Mutating a minibinder against RNA polymerase subunit sigma-70

Target, RNA polymerase subunit sigma-70 (possibly a single domain): MAGKALTRTEVRESLLAGLRARGAECDHDADLVNDYMSLWDAKKKLVTDIRKRGVNYEDVSSVGVPMRKANPSVKELVMVNRQMLSIRRELGLGALGDSEGCDDAL

Starting binder: SSLSKEEKEKAKEIAKRAFKKIDGPDAEPSEEEFERYLSIVEVLMEEGASEEEIFIIIRELFN

The predicted pose of the binder on its target:
Amino acid sequence: MAGKALTRTEVRESLLAGLRARGAECDHDADLVNDYMSLWDAKKKLVTDIRKRGVNYEDVSSVGVPMRKANPSVKELVMVNRQMLSIRRELGLGALGDSEGCDDAL
Amino acid sequence: SSLSKEEKEKAKEIAKRAFKKIDGPDAEPSEEEFERYLSIVEVLMEEGASEEEIFIIIRELFN
């Protein structure tokens, strides 16, 4: 089977469907969806970079001493993920991996 | 390192749980796989990520 990753369009349509179920008609909601999609794009790039370089990578000082540096994409990914969660909460949709437990609770 | 002893022990537990969530409840990581997961968990904890955020990010990285 082909990969199961949602396309960009499928993600956006899922958000819009959730908003319609709530009766949302506000232009601010549409802007928030666009912001979410921009963050989704950034998240994909950050994940790719971390897969390529790792969460830490070795660097060399000017005198040849090995140094370990944190990949800055890790901090950015944490912040992007939090902003995406914040947008979902503002839209009334819930968190990325945990909040749906309330609606799907046994 | 910037993590306390308690945080490092918590990171080991999170890494073990993350491995089983991704590879199955009966999966056992090799030492190299465990170290890879642990290093990621520790960096995320240093950035202030919650346990749930850590699971989400690890799933993205390994799927």
């Amino acid at each position: 089977m082909a990969g199961k990753a949602l396309t960009r369009t499928e993600v956006r349509e899922s958000l819009l469907a959730g908003l319609r179920a709530r009766g949302a008609e506000c232009d601010h909601d549409a802007d928030l969806v666009n912001d979410y999609m921009s963050l989704w794009d950034a998240k994909k790039k950050l994940v790719t970079d971390i897969r390529k370089r790792g969460v830490n990578y070795e660097d060399v000082s000017s005198v040849g001493v090995p140094m370990r540096k944190a990949n800055p994409s890790v901090k950015e990914l944490v912040m992007v993920n939090r902003q995406m969660l914040s947008i979902r909460r503002e839209l009334g949709l819930g968190a990325l991996g945990d909040s749906e437990g309330c609606d799907d609770a046994l | 390192s910037s993590l306390s002893k308690e945080e490092k022990e918590k990171a080991k537990e999170i890494a073990k749980r993350a491995f089983k969530k991704i590879d199955g409840p009966d999966a056992e990581p090799s030492e190299e796989e465990f170290e890879r997961y642990l290093s990621i968990v520790e960096v995320l904890m240093e950035e202030g990520a919650s346990e749930e955020e850590i699971f989400i990010i690890i799933r993205e990285l390994f799927n």

All structures and binding effects here are computed predictions, and none has been measured.

1. I57V shortens a side chain in the binder's third helix that rests against target L77 and V78. The design ranks level with the start, which remains the incumbent. Valine keeps L77 but loses V78, and the pose shifts, perhaps making up for the missing methyl group.

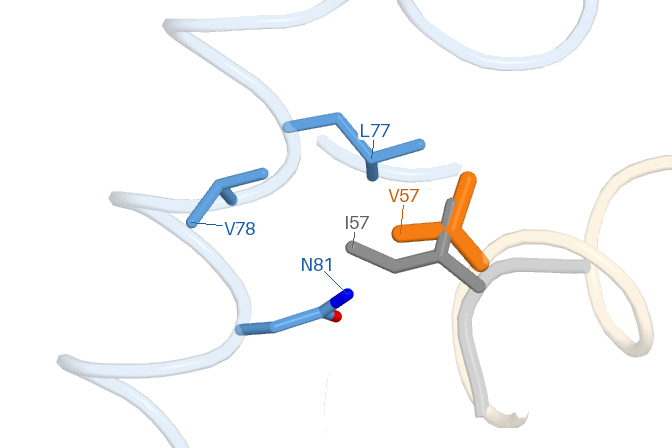
Binder mutation I57V near target L77, V78 and N81, with the old side chain gray, the new one orange and target residues blue. These views use one predicted model apiece and draw its polar contacts as dashes; the text goes by what most predictions agree on, which may be fewer bonds.

2. S39E replaces a serine in the binder's second helix that only grazes target V55. The modelled interaction gets stronger, and this becomes the incumbent. Glutamate lies against V55, hydrogen-bonds to target N56 and forms a salt bridge with target R68, while binder N63 gains a backbone hydrogen bond to target R51. The longer, charged side chain probably reaches partners that serine cannot.

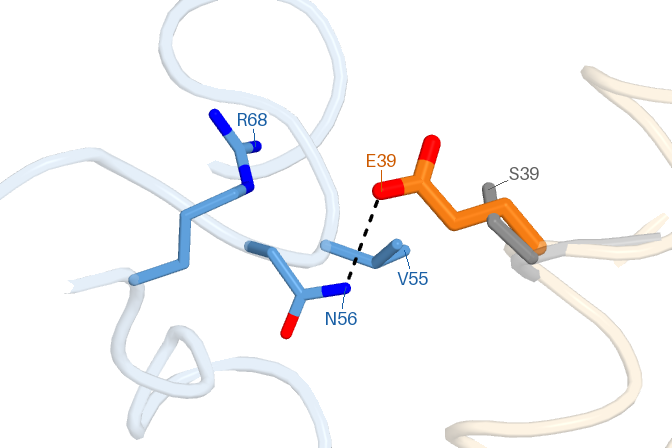
S39E with target V55, N56 and R68.

3. I40W puts a large aromatic in place of a second-helix isoleucine touching target V55. It ranks lower and is dropped. Tryptophan still meets V55, and binder I56 picks up target L85, but binder E53 loses its packing against target R82. The ring may be bulky enough to disturb the fit further along.

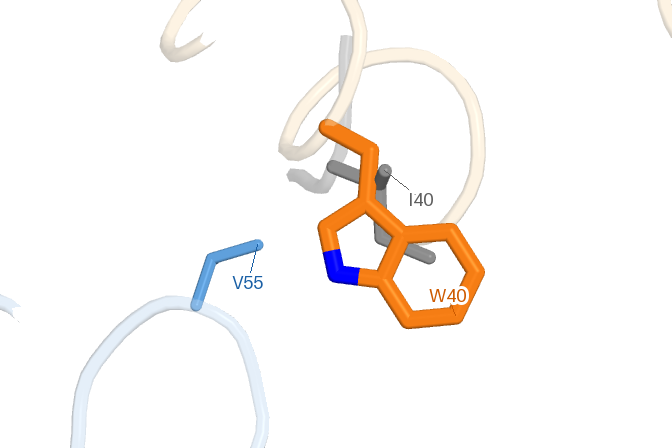
I40W beside target V55.

4. I57M offers a flexible, unbranched side chain where isoleucine contacts target L77 and V78. The mutation is expected to hurt, so I57 stays. Methionine reaches both residues too, leaving the contacts no help as an explanation. Possibly the stiffer, branched shape shared by isoleucine and valine fits better.

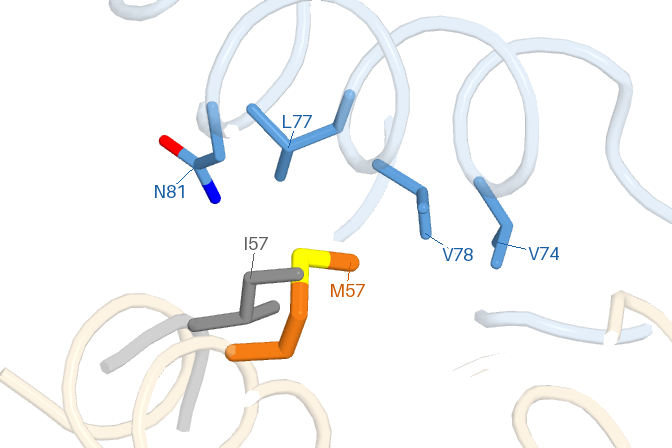
I57M with target V74, L77, V78 and N81.

5. E47D and G48R come together. Binder E47, in the second helix, leans on target K75, and G48, in the following loop, makes a backbone hydrogen bond to target R82. The pair is computed to be strongly unfavorable and is discarded. Both contacts survive, so the cause is unclear. The turn may need glycine's flexibility, or arginine may repel R82, but neither mutation can be blamed individually.

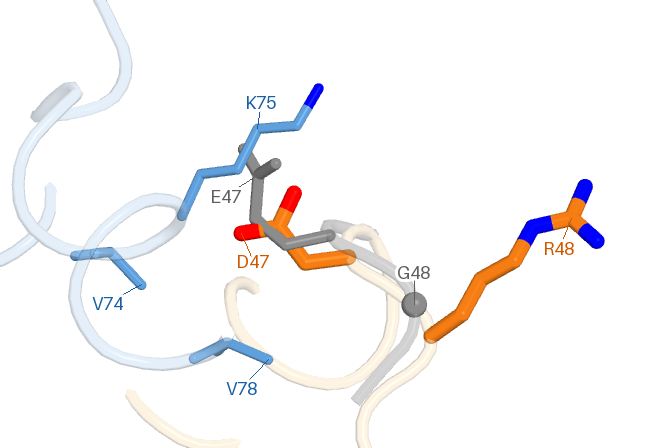
E47D and G48R with target V74, K75 and V78.

6. E47M and I57V alter the binder's contacts with target K75 and with target L77 and V78, respectively. The design ranks far lower, and the incumbent stands. The binder adopts a different pose, with M47 against target V47 and I50, and V57 against target V74. Since I57V alone was neutral in the starting binder, suspicion falls on trading a charged residue for a hydrophobic one at 47, though the combination could matter.

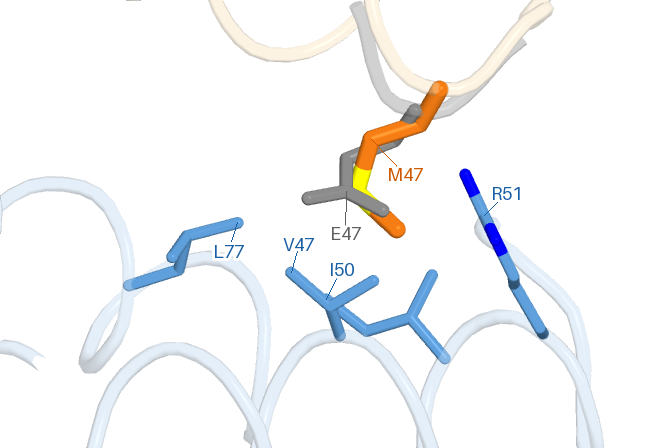
E47M with target V47, I50, R51 and L77, the old binder superimposed on the new pose.

7. V43A trims a second-helix valine touching target V55 and V74, while I56L reshapes a third-helix residue that now just brushes target N81. Together they are expected to help, and both enter the incumbent. A43 keeps only V55, L56 still skims N81, and binder L44 loses its packing against V74, so the contacts do not explain the gain. Both new residues favor helices more than the old ones, which may contribute, but their effects cannot be separated.

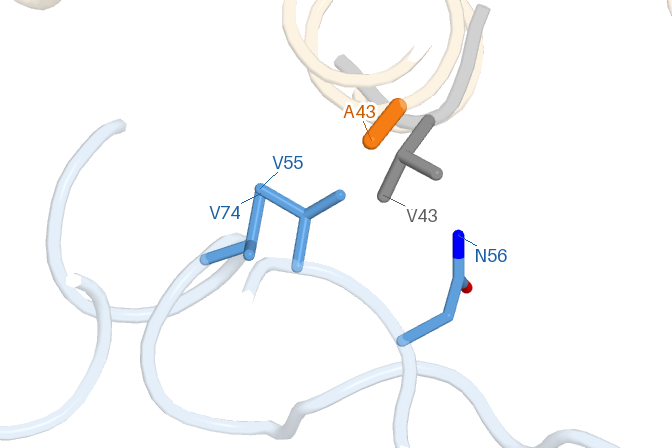
V43A with target V55, N56 and V74.

8. L61I moves the branch point of a third-helix leucine that sits against target V47 and I50 and hydrogen-bonds through its backbone to target R51. The ranking is essentially unchanged, and leucine stays. Isoleucine retains the backbone bond but loses both hydrophobic contacts, suggesting some latitude in the packing here.

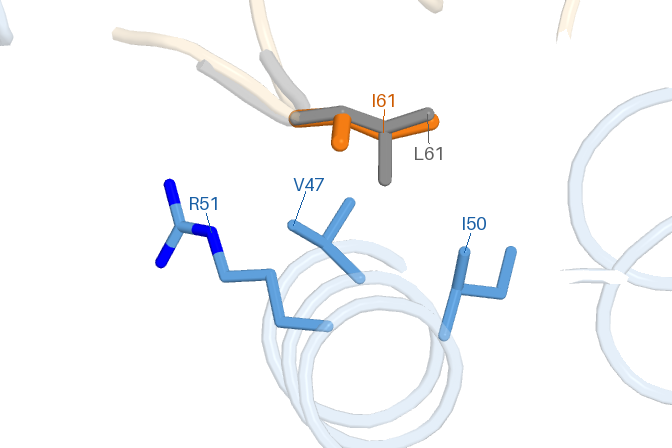
L61I with target V47, I50 and R51.

9. I40L swaps the binder isoleucine on target V55 for its isomer. The modelled interaction gets weaker, so the incumbent holds. Leucine still touches V55, but binder A43 no longer does. With tryptophan also unfavorable, this position seems to depend on isoleucine's particular shape as well as its hydrophobicity.

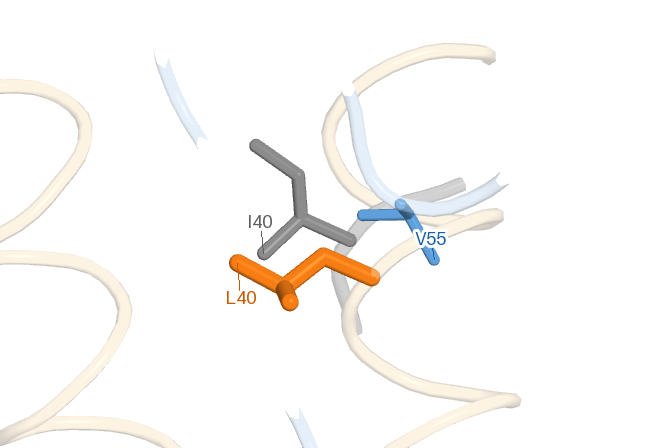
I40L beside target V55.

10. N63T changes the binder's C-terminal residue, which in the incumbent lies against target G3. It makes no appreciable difference to the ranking and is not kept. Threonine gives up G3 and has only a glancing contact with target R51, so this probably mobile tail appears to gain little from either side chain.

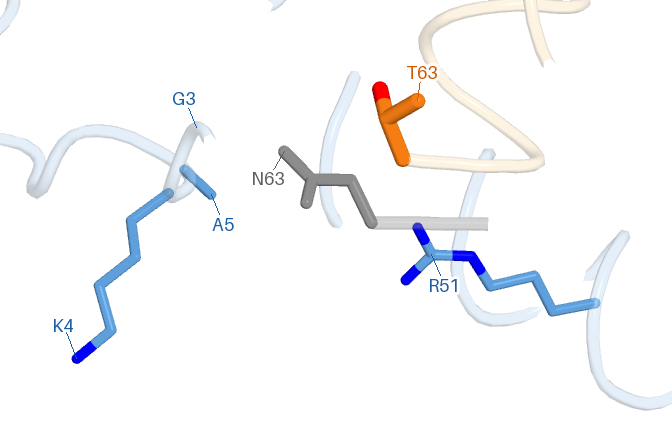
N63T with target G3, K4, A5 and R51.

11. E53F replaces the third-helix glutamate that lies along target R82 and forms a salt bridge with it. The design falls far below the incumbent and is set aside. Phenylalanine contacts target L77, V78 and N81, and the pose shifts. Binder L44, E47 and L61 gain packing against target V74, V78 and R51, respectively, but binder A49 and I57 lose V78, and binder E60 loses target K43. The new contacts apparently cannot repay the lost charge pair and displaced neighbors.

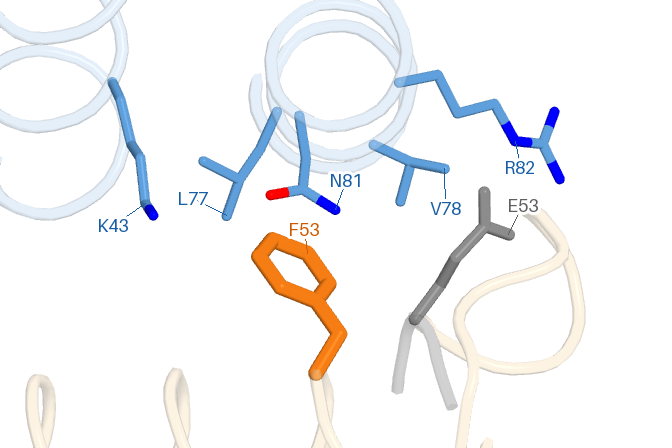
E53F with target K43, L77, V78, N81 and R82.

12. L44E puts a charge in the second helix, where leucine lightly touches target V74 and V78. The computed effect is strongly unfavorable, and L44 remains. Glutamate presses against V74, while binder I40 loses target V55. A carboxylate beside valines likely sheds water without finding a polar partner.

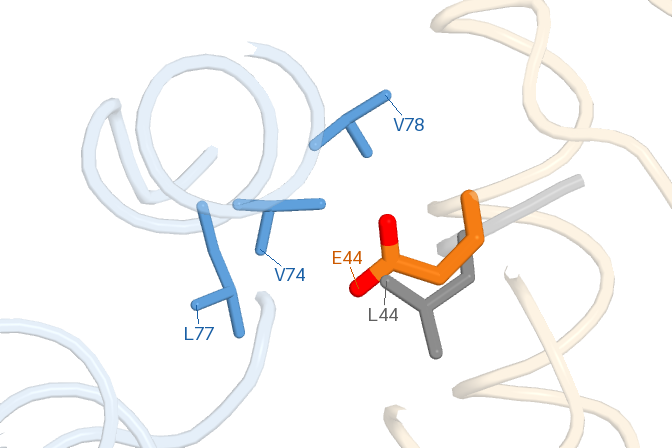
L44E with target V74, L77 and V78.

13. E60Q neutralizes a third-helix glutamate that contacts target K43, forms a salt bridge with target K44 and makes a backbone hydrogen bond to target R51. This design ranks higher and takes over as incumbent. Glutamine leaves the lysines, keeps the backbone bond and hydrogen-bonds to target N81. Binder L44 regains target V74, and binder L56 settles against target N81 and L106. An amide can donate as well as accept hydrogen bonds and is easier to bury, which may outweigh the salt bridge.

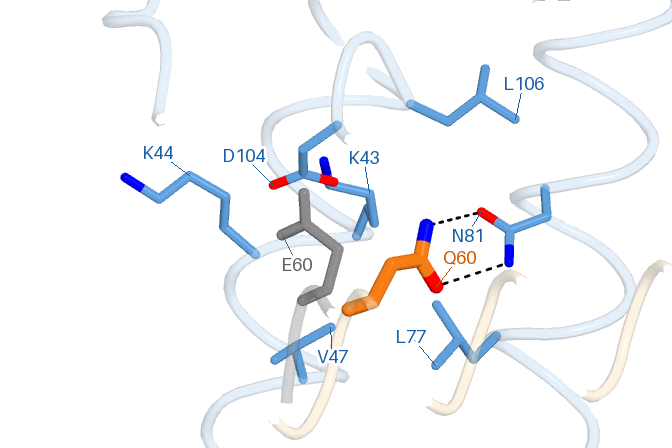
E60Q with target K43, K44, V47, L77, N81, D104 and L106.

14. E7Q changes a first-helix residue with no lasting target contact, and L44V shortens the binder leucine on target V74. The pair is computed to be neutral, and neither is carried forward. Q7 also lacks a stable contact, while V44 keeps V74. Taken with L44E, this suggests that nonpolar character matters more than exact size at 44.

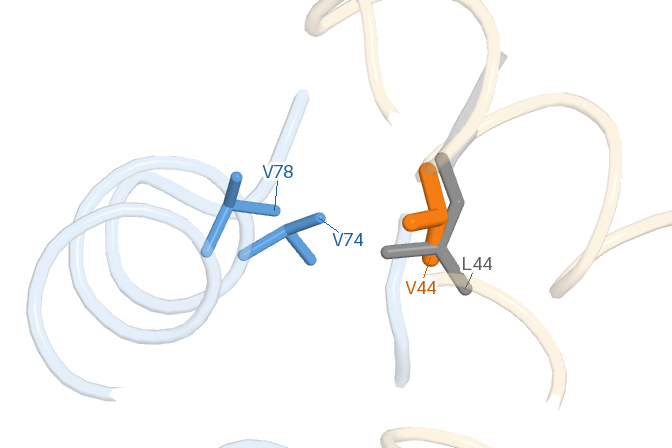
L44V with target V74 and V78.

15. E53I and L61K replace the binder's salt-bridge partner for target R82 and its leucine against target V47, I50 and R51. The design ranks far lower and is rejected. No reliable pose emerges, so new contacts cannot be read. Losing the charge pair, as in E53F, and putting lysine beside hydrophobic residues and an arginine are both plausible costs, but this design cannot apportion them.

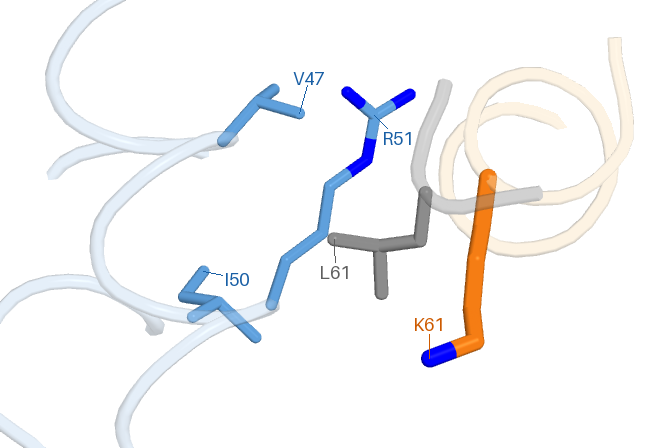
L61K with target V47, I50 and R51, the variant superimposed on the earlier design's pose.

16. L61I returns, now alongside Q60, with binder L61 still against target V47 and I50 and backbone-bonded to target R51. Again the ranking hardly moves, and the incumbent stays. Isoleucine keeps I50 and the backbone bond while losing V47, consistent with either isomer being tolerated.

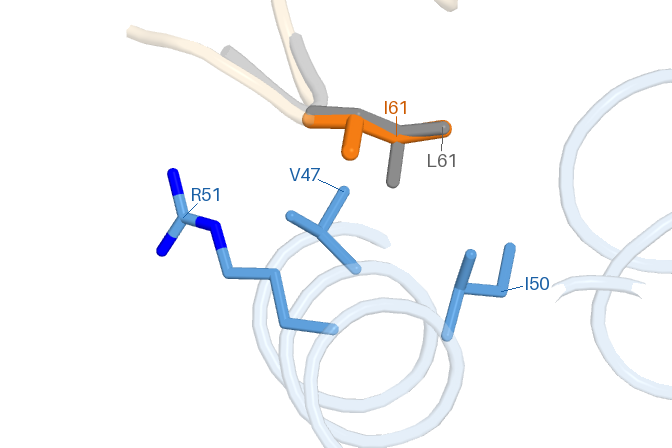
L61I with target V47, I50 and R51.

The best design overall is design 13, carrying S39E, V43A, I56L and E60Q. It ranks far higher than the start, and its interface is predicted with confidence.

Final binder: SSLSKEEKEKAKEIAKRAFKKIDGPDAEPSEEEFERYLEIVEALMEEGASEEEIFLIIRQLFN

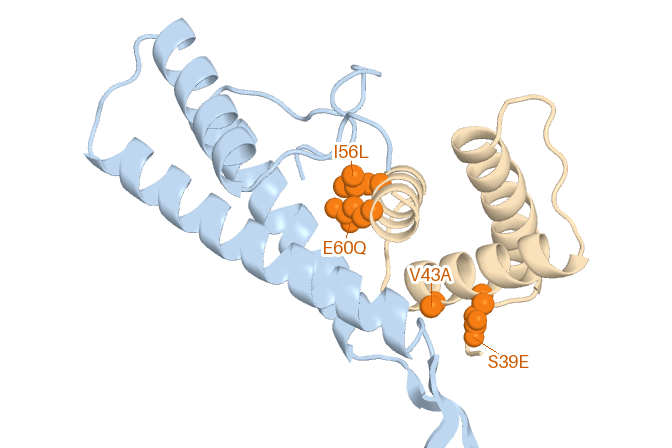
The final complex, with the target pale blue, the binder pale orange and side chains that differ from the start as orange spheres.

For this target, the predictions favor hydrophobic side chains on the binder's second and third helices, flanked by specific polar contacts. Binder I40 and A43 cover target V55, with isoleucine preferred at 40. A nonpolar residue at 44 meets target V74, a branched one at 57 meets target L77 and V78, and leucine or isoleucine suits 61, near target V47 and I50. Binder L56, favored jointly with A43, contacts target N81 and L106.

On the polar side, they favor glutamates at binder 39 and 53 to pair with target R68 and R82, and neutral glutamine at 60 for target N81. Binder E47 against target K75 and the G48 backbone bond to R82 are best left alone, although the evidence comes from double mutations. The binder's C-terminal backbone should stay within reach of target R51.

The predictions argue against tryptophan or leucine at binder 40, glutamate at 44, methionine at 57 and a hydrophobic replacement at 53. Lysine at 61 is suspect too, though it was never tried alone.